# Tuning a minibinder against a Nudix hydrolase domain

A histidine on one of the target's strands lies at the heart of the starting interface, its ring pressed against the binder's sheet. The target is a Nudix hydrolase domain-containing protein from Alteromonadaceae, and the binder has 84 residues. All structures here are computer models, and the binding effects are predicted from them rather than measured.

Target sequence: MDKTTFFSRFHCQTARHSEPDYPLRHSARQAAVMMTLFGEDELEMLFTVRASHLRHHGGQISFPGGGREPADSDLLATALRECEEEIALPASHITPVGQLSPYKTISGFEVTPFIGWTAQLPALNADPSEVESIFSVPLAHLIHPANQHVHWVNRHGRDFPIYFIPWTDKLIWGATAAFIRNLSHLLRV

Starting binder: EPVRFSRDEIKAYVRRMAREMDPDGDFVLEVIPYRDSNGTILIVVEVYREDSDRSNPEFLFVFLKEAGDSKFRFLAEIPFDPFN

In silico complex, binder last:
Amino acid sequence: MDKTTFFSRFHCQTARHSEPDYPLRHSARQAAVMMTLFGEDELEMLFTVRASHLRHHGGQISFPGGGREPADSDLLATALRECEEEIALPASHITPVGQLSPYKTISGFEVTPFIGWTAQLPALNADPSEVESIFSVPLAHLIHPANQHVHWVNRHGRDFPIYFIPWTDKLIWGATAAFIRNLSHLLRV
Amino acid sequence: EPVRFSRDEIKAYVRRMAREMDPDGDFVLEVIPYRDSNGTILIVVEVYREDSDRSNPEFLFVFLKEAGDSKFRFLAEIPFDPFN
């Protein structure tokens, strides 16, 4: 998908789709992630591989992001701060495009995904305390229905979907994949 | 290079990995395949404790075989804990 088509479809939507999320009994902690796009003719999206000792194989795939801090003026400021901290992508390089509906995670966060675009991707640098590596995936792959898989699990007597988007030797799953599915619905006519 | 698995080898591998995480545990496996329009097969293995009510899996193990490949590769182990 090229940049012109993306902006046309994303900004022309009058209703937002939201995948089923986890109901929370208490006020969720607020968090934000930045879904950064780059390119012109074939947009790509940036991802991080989290530094983690909890997994035997492959670190968890996510967008730069984290919890809101008192100094953040809003959730967009949270997403931009986390980008600079985690991958050295300065806020000045990101043109905010918009946001997706908030998504409640099983971990007790309400996550607002922001969409950003950069005309020229600078040299990125992973913060090794939080990020093992940085990679990109073509947007066309992410939003293609044939590359999105839904697995239903029972949780406390209710069925919940887990989403999977494989890419090479990596697996995008859970909330990160749900954000991509929500975006893909906005990009459909 | 990542280890590759036949479909028959997947259950044995997952059972071994579960036992390594909890040597005293007894586990029941459920194997669920998905196929996409490109001929890719995604296998999700749900791991339950035998004495559980089956309301939550303990883990998911995910394997993938692309069209043209003869074997699966392991992609992810996903702990299913609502508070992790």

Each variant mutates the reference, meaning the best binder so far, and is compared with it.

## 1. Val44Ala/Ser55Glu/Asp81Arg

What happens when Val44Ala in the second strand joins the loop mutations Ser55Glu and Asp81Arg?

Result: The variant comes out far behind in the prediction, with no reliable bound arrangement. Val44 rests against target His151 and Phe164, Ser55 pairs its backbone with target Arg155, and Asp81 only grazes the target. Alanine may leave a hollow beside the two rings, but the mutations cannot be judged separately.

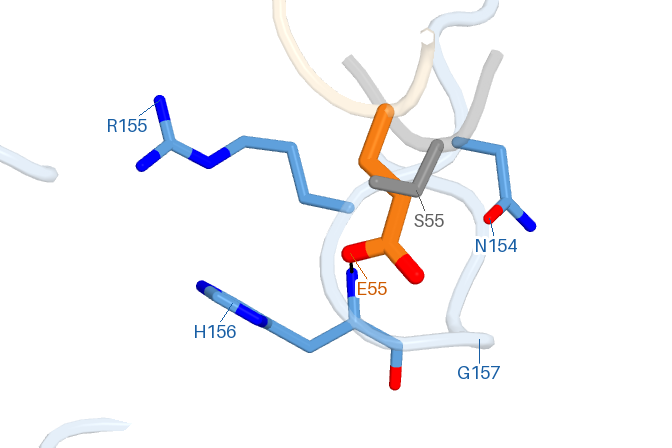
Ser55Glu near target Asn154, Arg155, His156 and Gly157, with the old side chain gray, the new one orange and the target's residues blue. Here and below, any dashes link polar atoms that lie close in one sampled model; the discussion ignores those that don't recur across predictions.

## 2. Asp36Asn

How does Asp36Asn fare in the binder's first strand?

Result: The prediction puts it far ahead, and it becomes the reference. Aspartate only brushes this edge of the site, whereas asparagine settles against target Ala146 and His149, hydrogen bonding to the former's backbone and to the histidine. The amide sheds a charge and can donate hydrogen bonds, which probably suits the nearby backbone better.

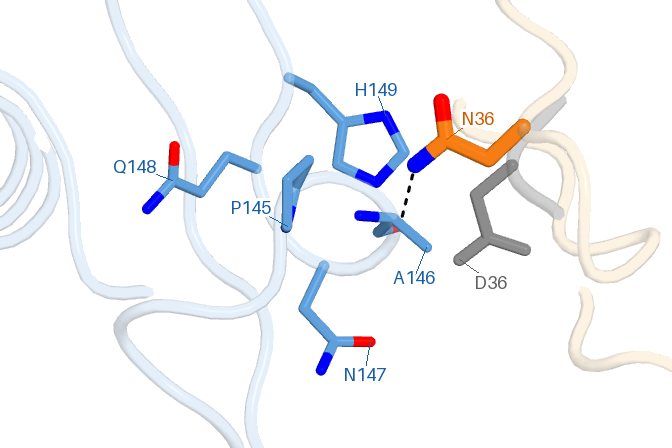
Asp36Asn beside the target stretch from Pro145 to His149.

## 3. Asn38Asp

What does Asn38Asp do in the adjoining loop?

Result: It falls behind in the prediction. Asn38 lies against target Ala146, but aspartate finds no lasting partner, and binder Asn36 stops nestling against target His149. A charge may be harder than an amide to hold against alanine's nonpolar surface.

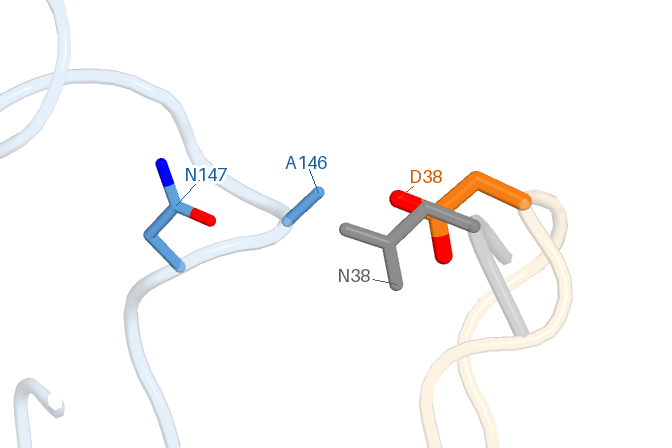
Asn38Asp with target Ala146 and Asn147.

## 4. Asn36Asp/Arg73Val

What follows from pairing Asn36Asp with Arg73Val in the fourth strand?

Result: The pair lands far behind in the prediction. Position 36 gives up its hydrogen bonds to target Ala146 and His149, and Val73 loses the one arginine makes to the target's Thr168 backbone. Given variant 2, the returning aspartate could explain much of the drop, leaving valine's share unknown.

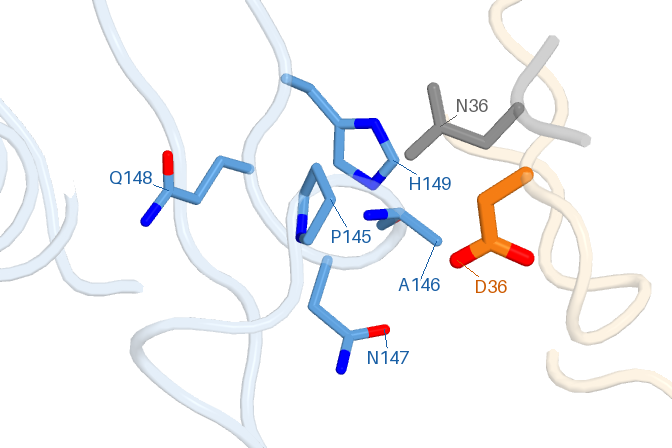
Asn36Asp alongside target residues Pro145 through His149.

## 5. Arg73Tyr

How does the fourth strand respond to Arg73Tyr?

Result: This variant comes out behind in the prediction. Tyrosine, like arginine, hydrogen bonds to the backbone of target Thr168, so the contacts do not explain the loss. Arginine's positive charge might help near target Asp169, though no salt bridge appears.

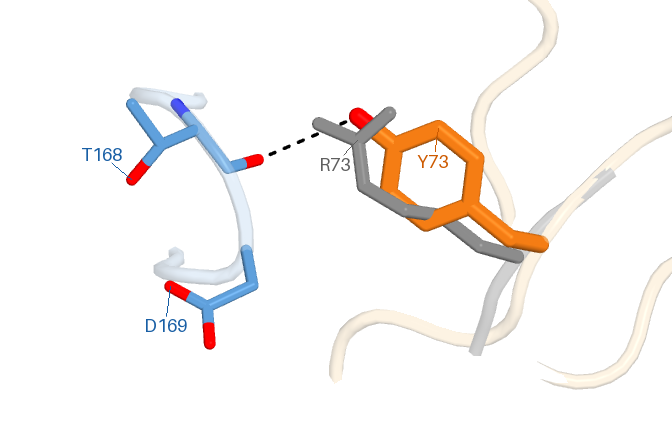
Arg73Tyr near target Thr168 and Asp169.

## 6. Asn38Phe/Glu46Tyr/Ser55Asp

What comes of Glu46Tyr in the second strand, together with Asn38Phe and Ser55Asp in loops?

Result: In the prediction, the trio trails far behind. Glu46 hydrogen bonds to target His151, while tyrosine leaves that ring for target Val153. Phe38 covers target Pro145 as well as Ala146, and Asp55 leans on target Arg155, but binder Asn36 loses its bond to target His149. Forfeiting polar links to both histidines plausibly outweighs the added packing.

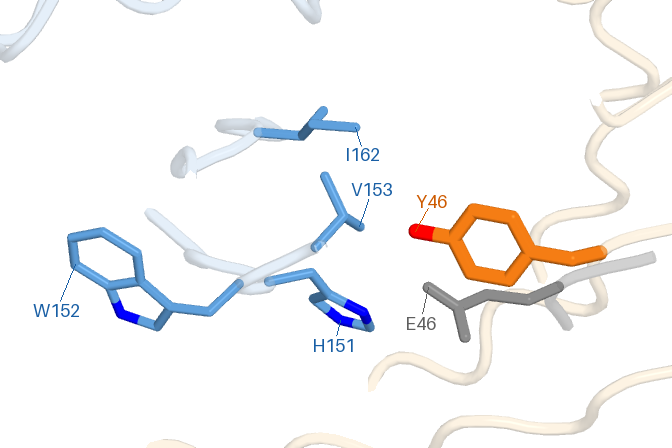
Glu46Tyr among target His151, Trp152, Val153 and Ile162.

## 7. Leu75Lys/Ala76Gln/Phe83Leu

What is the effect of Leu75Lys and Ala76Gln in the fourth strand, plus Phe83Leu near the chain's end?

Result: The variant moves ahead in the prediction and is the new reference. Lys75 keeps leucine's contact with target Leu171 and hydrogen bonds to the target's Asp169 backbone. Gln76 trades alanine's contact with target Leu171 for packing and a hydrogen bond with target Trp173. Leu83 has no lasting contact.

Long side chains with polar tips seem suited to this partly greasy rim. However, the whole binder also shifts, moving its Asn36 from the target's Ala146 backbone to that of Pro166, so no single mutation can claim the gain.

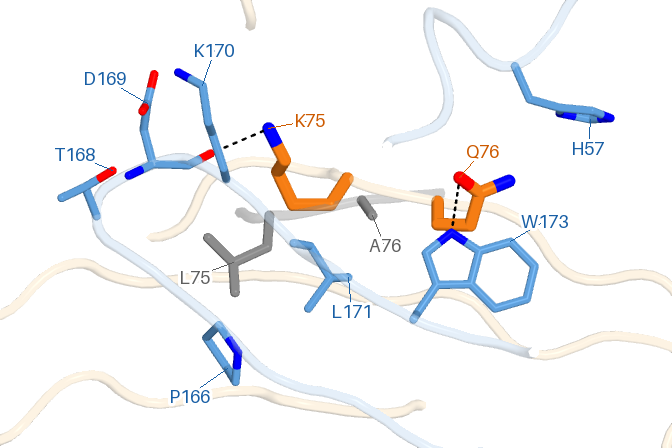
Leu75Lys and Ala76Gln with target residues including Asp169, Leu171 and Trp173.

## 8. Glu66Lys/Lys75Gln

What changes with Glu66Lys in a loop and Lys75Gln in the fourth strand?

Result: The prediction is about level, so the reference stays. Lys66 lies along target Thr168 and Asp169 just as glutamate does. Gln75 retains the bond to the target's Asp169 backbone but leaves target Leu171. Neither position seems to demand a particular charge, although opposing effects could cancel.

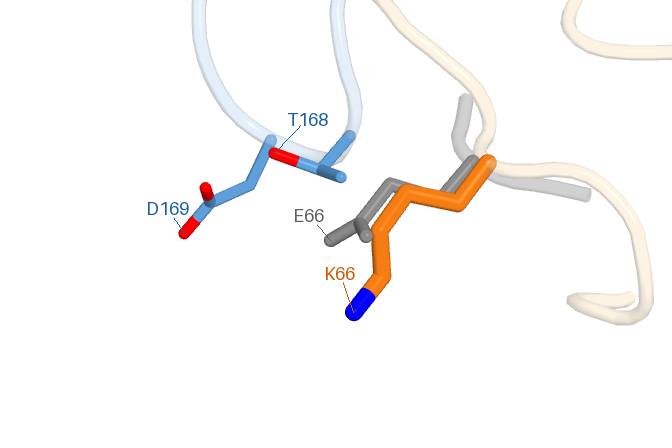
Glu66Lys next to target Thr168 and Asp169.

## 9. Ile32Gln

Where does Ile32Gln, in the first strand, leave the design?

Result: It draws even in the prediction and is not kept. Both side chains rest on target His151, suggesting that glutamine's carbon stem and flat amide cover this side of the ring about as well as isoleucine.

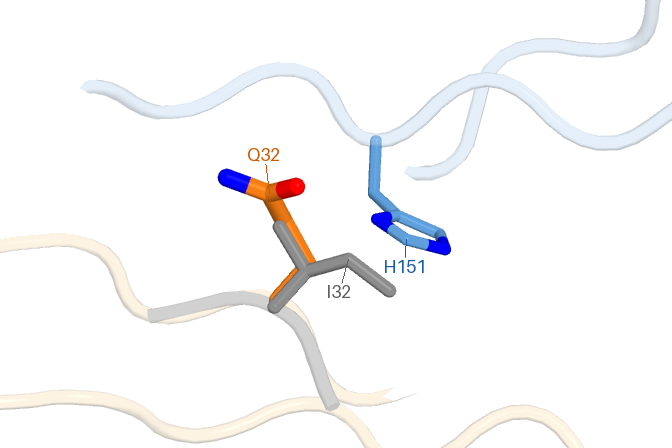
Ile32Gln against target His151.

## 10. Arg35Glu/Leu42Gly/Ser55Asp

How do the strand mutations Arg35Glu and Leu42Gly fare with Ser55Asp in a loop?

Result: They finish far behind in the prediction, and no dependable complex emerges. Arg35 and Ser55 only skim the target, whereas Leu42 sits on target Phe164 and Leu171. Glycine is the likeliest cause, since it removes that hydrophobic cover and tends to loosen strands, but the added negative charges may contribute.

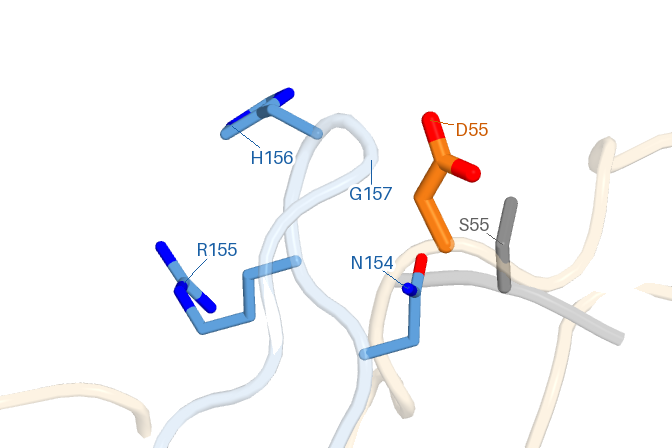
Ser55Asp, laid onto the earlier design's pose, near target Asn154 through Gly157.

## 11. Pro82Leu

What does Pro82Leu do in the binder's tail?

Result: The prediction hardly moves, and proline stays. It only grazes target Arg155, and leucine has no regular partner. Binder Leu83 now touches target Ile106, without evident benefit.

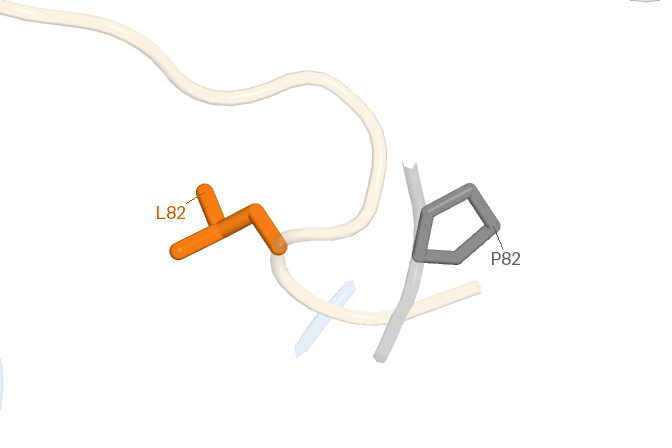
Pro82Leu, with the old binder laid onto the new pose and no target residue close enough to draw.

## 12. Leu60Arg

How is Leu60Arg received in the third strand?

Result: This single mutation drops the design far behind in the prediction, leaving its placement on the target uncertain. Leu60 meets target Val153 in a nonpolar contact. Arginine presumably forces a bulky charged group into a spot that cannot compensate for the water it must shed.

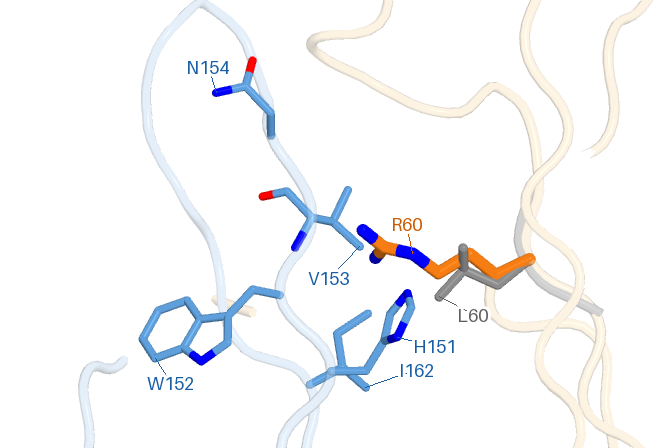
Leu60Arg, laid onto the earlier design's pose, with target His151 through Asn154 and Ile162.

## 13. Ser55Gln

What difference does the loop mutation Ser55Gln make?

Result: The variant ties with the reference in the prediction and is set aside. Serine and glutamine both just brush target Asn154, so extra length adds nothing apparent. Acidic residues here come only with other mutations, leaving their own effect unresolved.

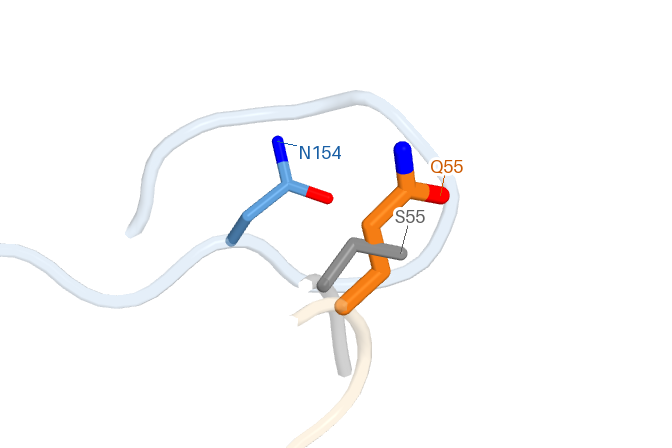
Ser55Gln near target Asn154.

## 14. Glu66Asp

What happens when Glu66Asp shortens a loop side chain?

Result: Predicted binding is essentially unchanged, and glutamate remains. Aspartate still touches target Thr168 but no longer reaches target Asp169. Binder Gln76 also loses its hydrogen bond to target Trp173, hinting that this bond alone is not decisive.

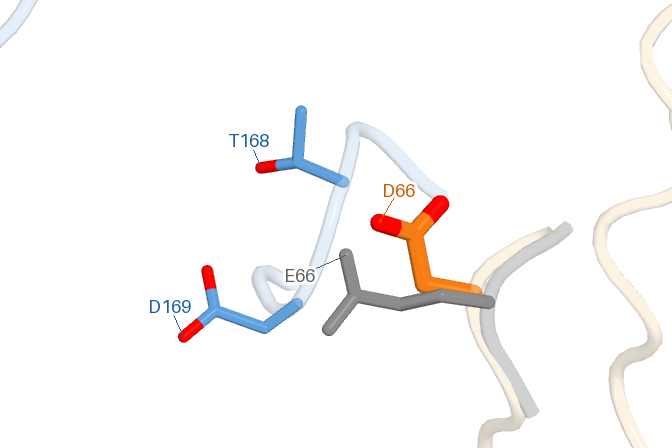
Glu66Asp beside target Thr168 and Asp169.

## 15. Leu42Met/Val44Ile

What do Leu42Met and Val44Ile do together in the second strand?

Result: The pair comes out ahead in the prediction and takes over as the reference. Met42 keeps leucine's contact with target Phe164 and reaches target His149 and Pro166, while target Leu171 passes to binder Leu64. Ile44 meets target His151 and Phe164 as valine does, with one more carbon. A flexible methionine and a larger branched neighbour probably fill the space more snugly, though their shares cannot be separated.

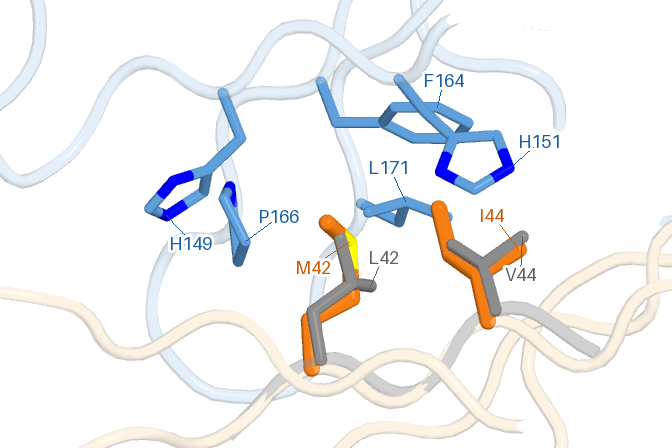
Leu42Met and Val44Ile facing target His149, His151, Phe164, Pro166 and Leu171.

## 16. Arg73His

How does Arg73His perform in the fourth strand?

Result: It is neither ahead nor behind in the prediction, and is not adopted. Arg73 by now only skims target Asp169, and histidine makes no lasting contact. The position seems to matter less than in variant 5, perhaps because the binder has since shifted.

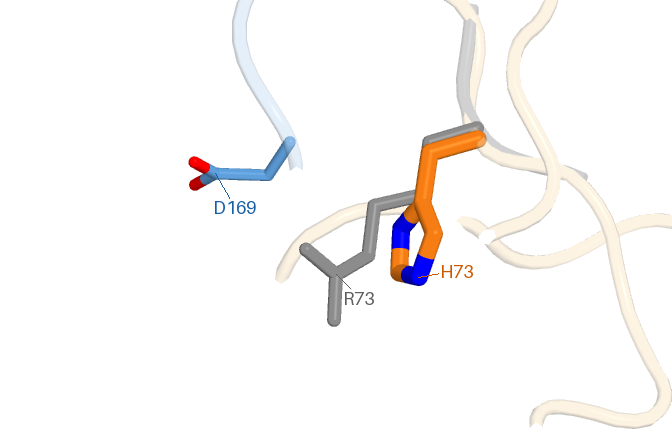
Arg73His near target Asp169.

## 17. Tyr34Leu/Leu64Phe

What follows from Tyr34Leu in the first strand and Leu64Phe in the third?

Result: The prediction places this variant far behind. Tyr34 spans target His149 and His151 and hydrogen bonds to the latter; leucine keeps only the packing against His151. Phe64 stays on target Pro166 but loses target Leu171, and binder Asn36 swings back toward target Ala146. Either the missing tyrosine or crowding by the new ring could be responsible.

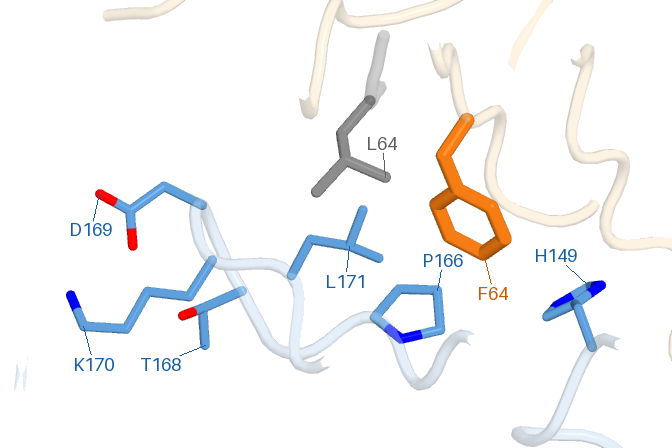
Leu64Phe with target residues including His149, Pro166 and Leu171.

## 18. Gln76Asn/Phe80Trp

How does Gln76Asn in the fourth strand combine with Phe80Trp in the following loop?

Result: The combination comes out behind in the prediction. The shorter Asn76 loses both its packing and its hydrogen bond with target Trp173. Phe80 nestles among target Val153, Arg155 and Ile162, whereas tryptophan lies against Arg155 and His156. Leaving those hydrophobic partners is a plausible cost, though neither mutation is tested alone.

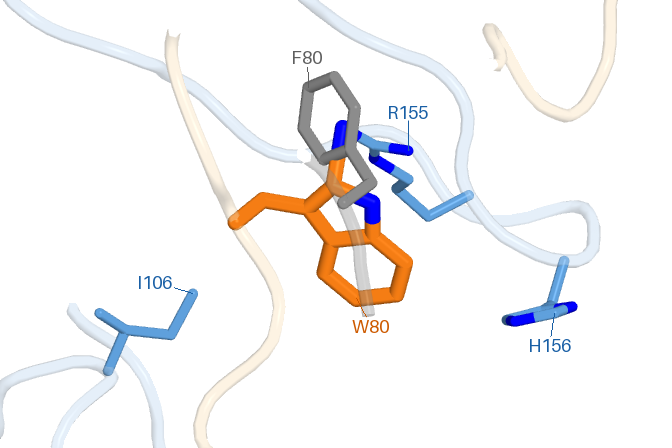
Phe80Trp, with the old binder laid onto the new pose, near target Ile106, Arg155 and His156.

## The best design

Variant 15 is the best overall, far ahead of the start in the prediction and with a confidently modelled interface. It carries Asp36Asn/Leu42Met/Val44Ile/Leu75Lys/Ala76Gln/Phe83Leu.

Final binder: EPVRFSRDEIKAYVRRMAREMDPDGDFVLEVIPYRNSNGTIMIIVEVYREDSDRSNPEFLFVFLKEAGDSKFRFKQEIPFDPLN

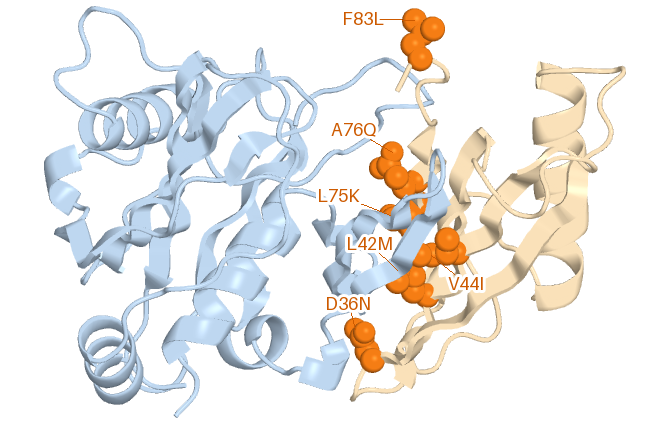
The final complex, with the target pale blue, the binder pale orange and side chains that differ from the start shown as orange spheres.

## What this target wants

The predictions favor a hydrophobic centre on the binder's sheet. Met42, Ile44, Val62, Leu64 and Ile78 cover the target patch formed by Phe164, Pro166 and Leu171, while binder Leu60 and Phe80 cover target Val153.

Around that centre, they favor hydrogen-bonding partners: binder Tyr34 and Glu46 for target His151, and the neutral amide of Asn36 for target His149 and nearby backbone. Long polar side chains at binder positions 75 and 76 appear to suit the rim at target Asp169 and Trp173. Binder positions 32, 55, 66 and 82 tolerate some variation.

The clearest things to avoid, by these predictions, are arginine at binder position 60 and aspartate at 36 or 38. Combined mutations also caution against shrinking 42 or 44, enlarging 64 or 80, and removing the polar partners of the target's histidines.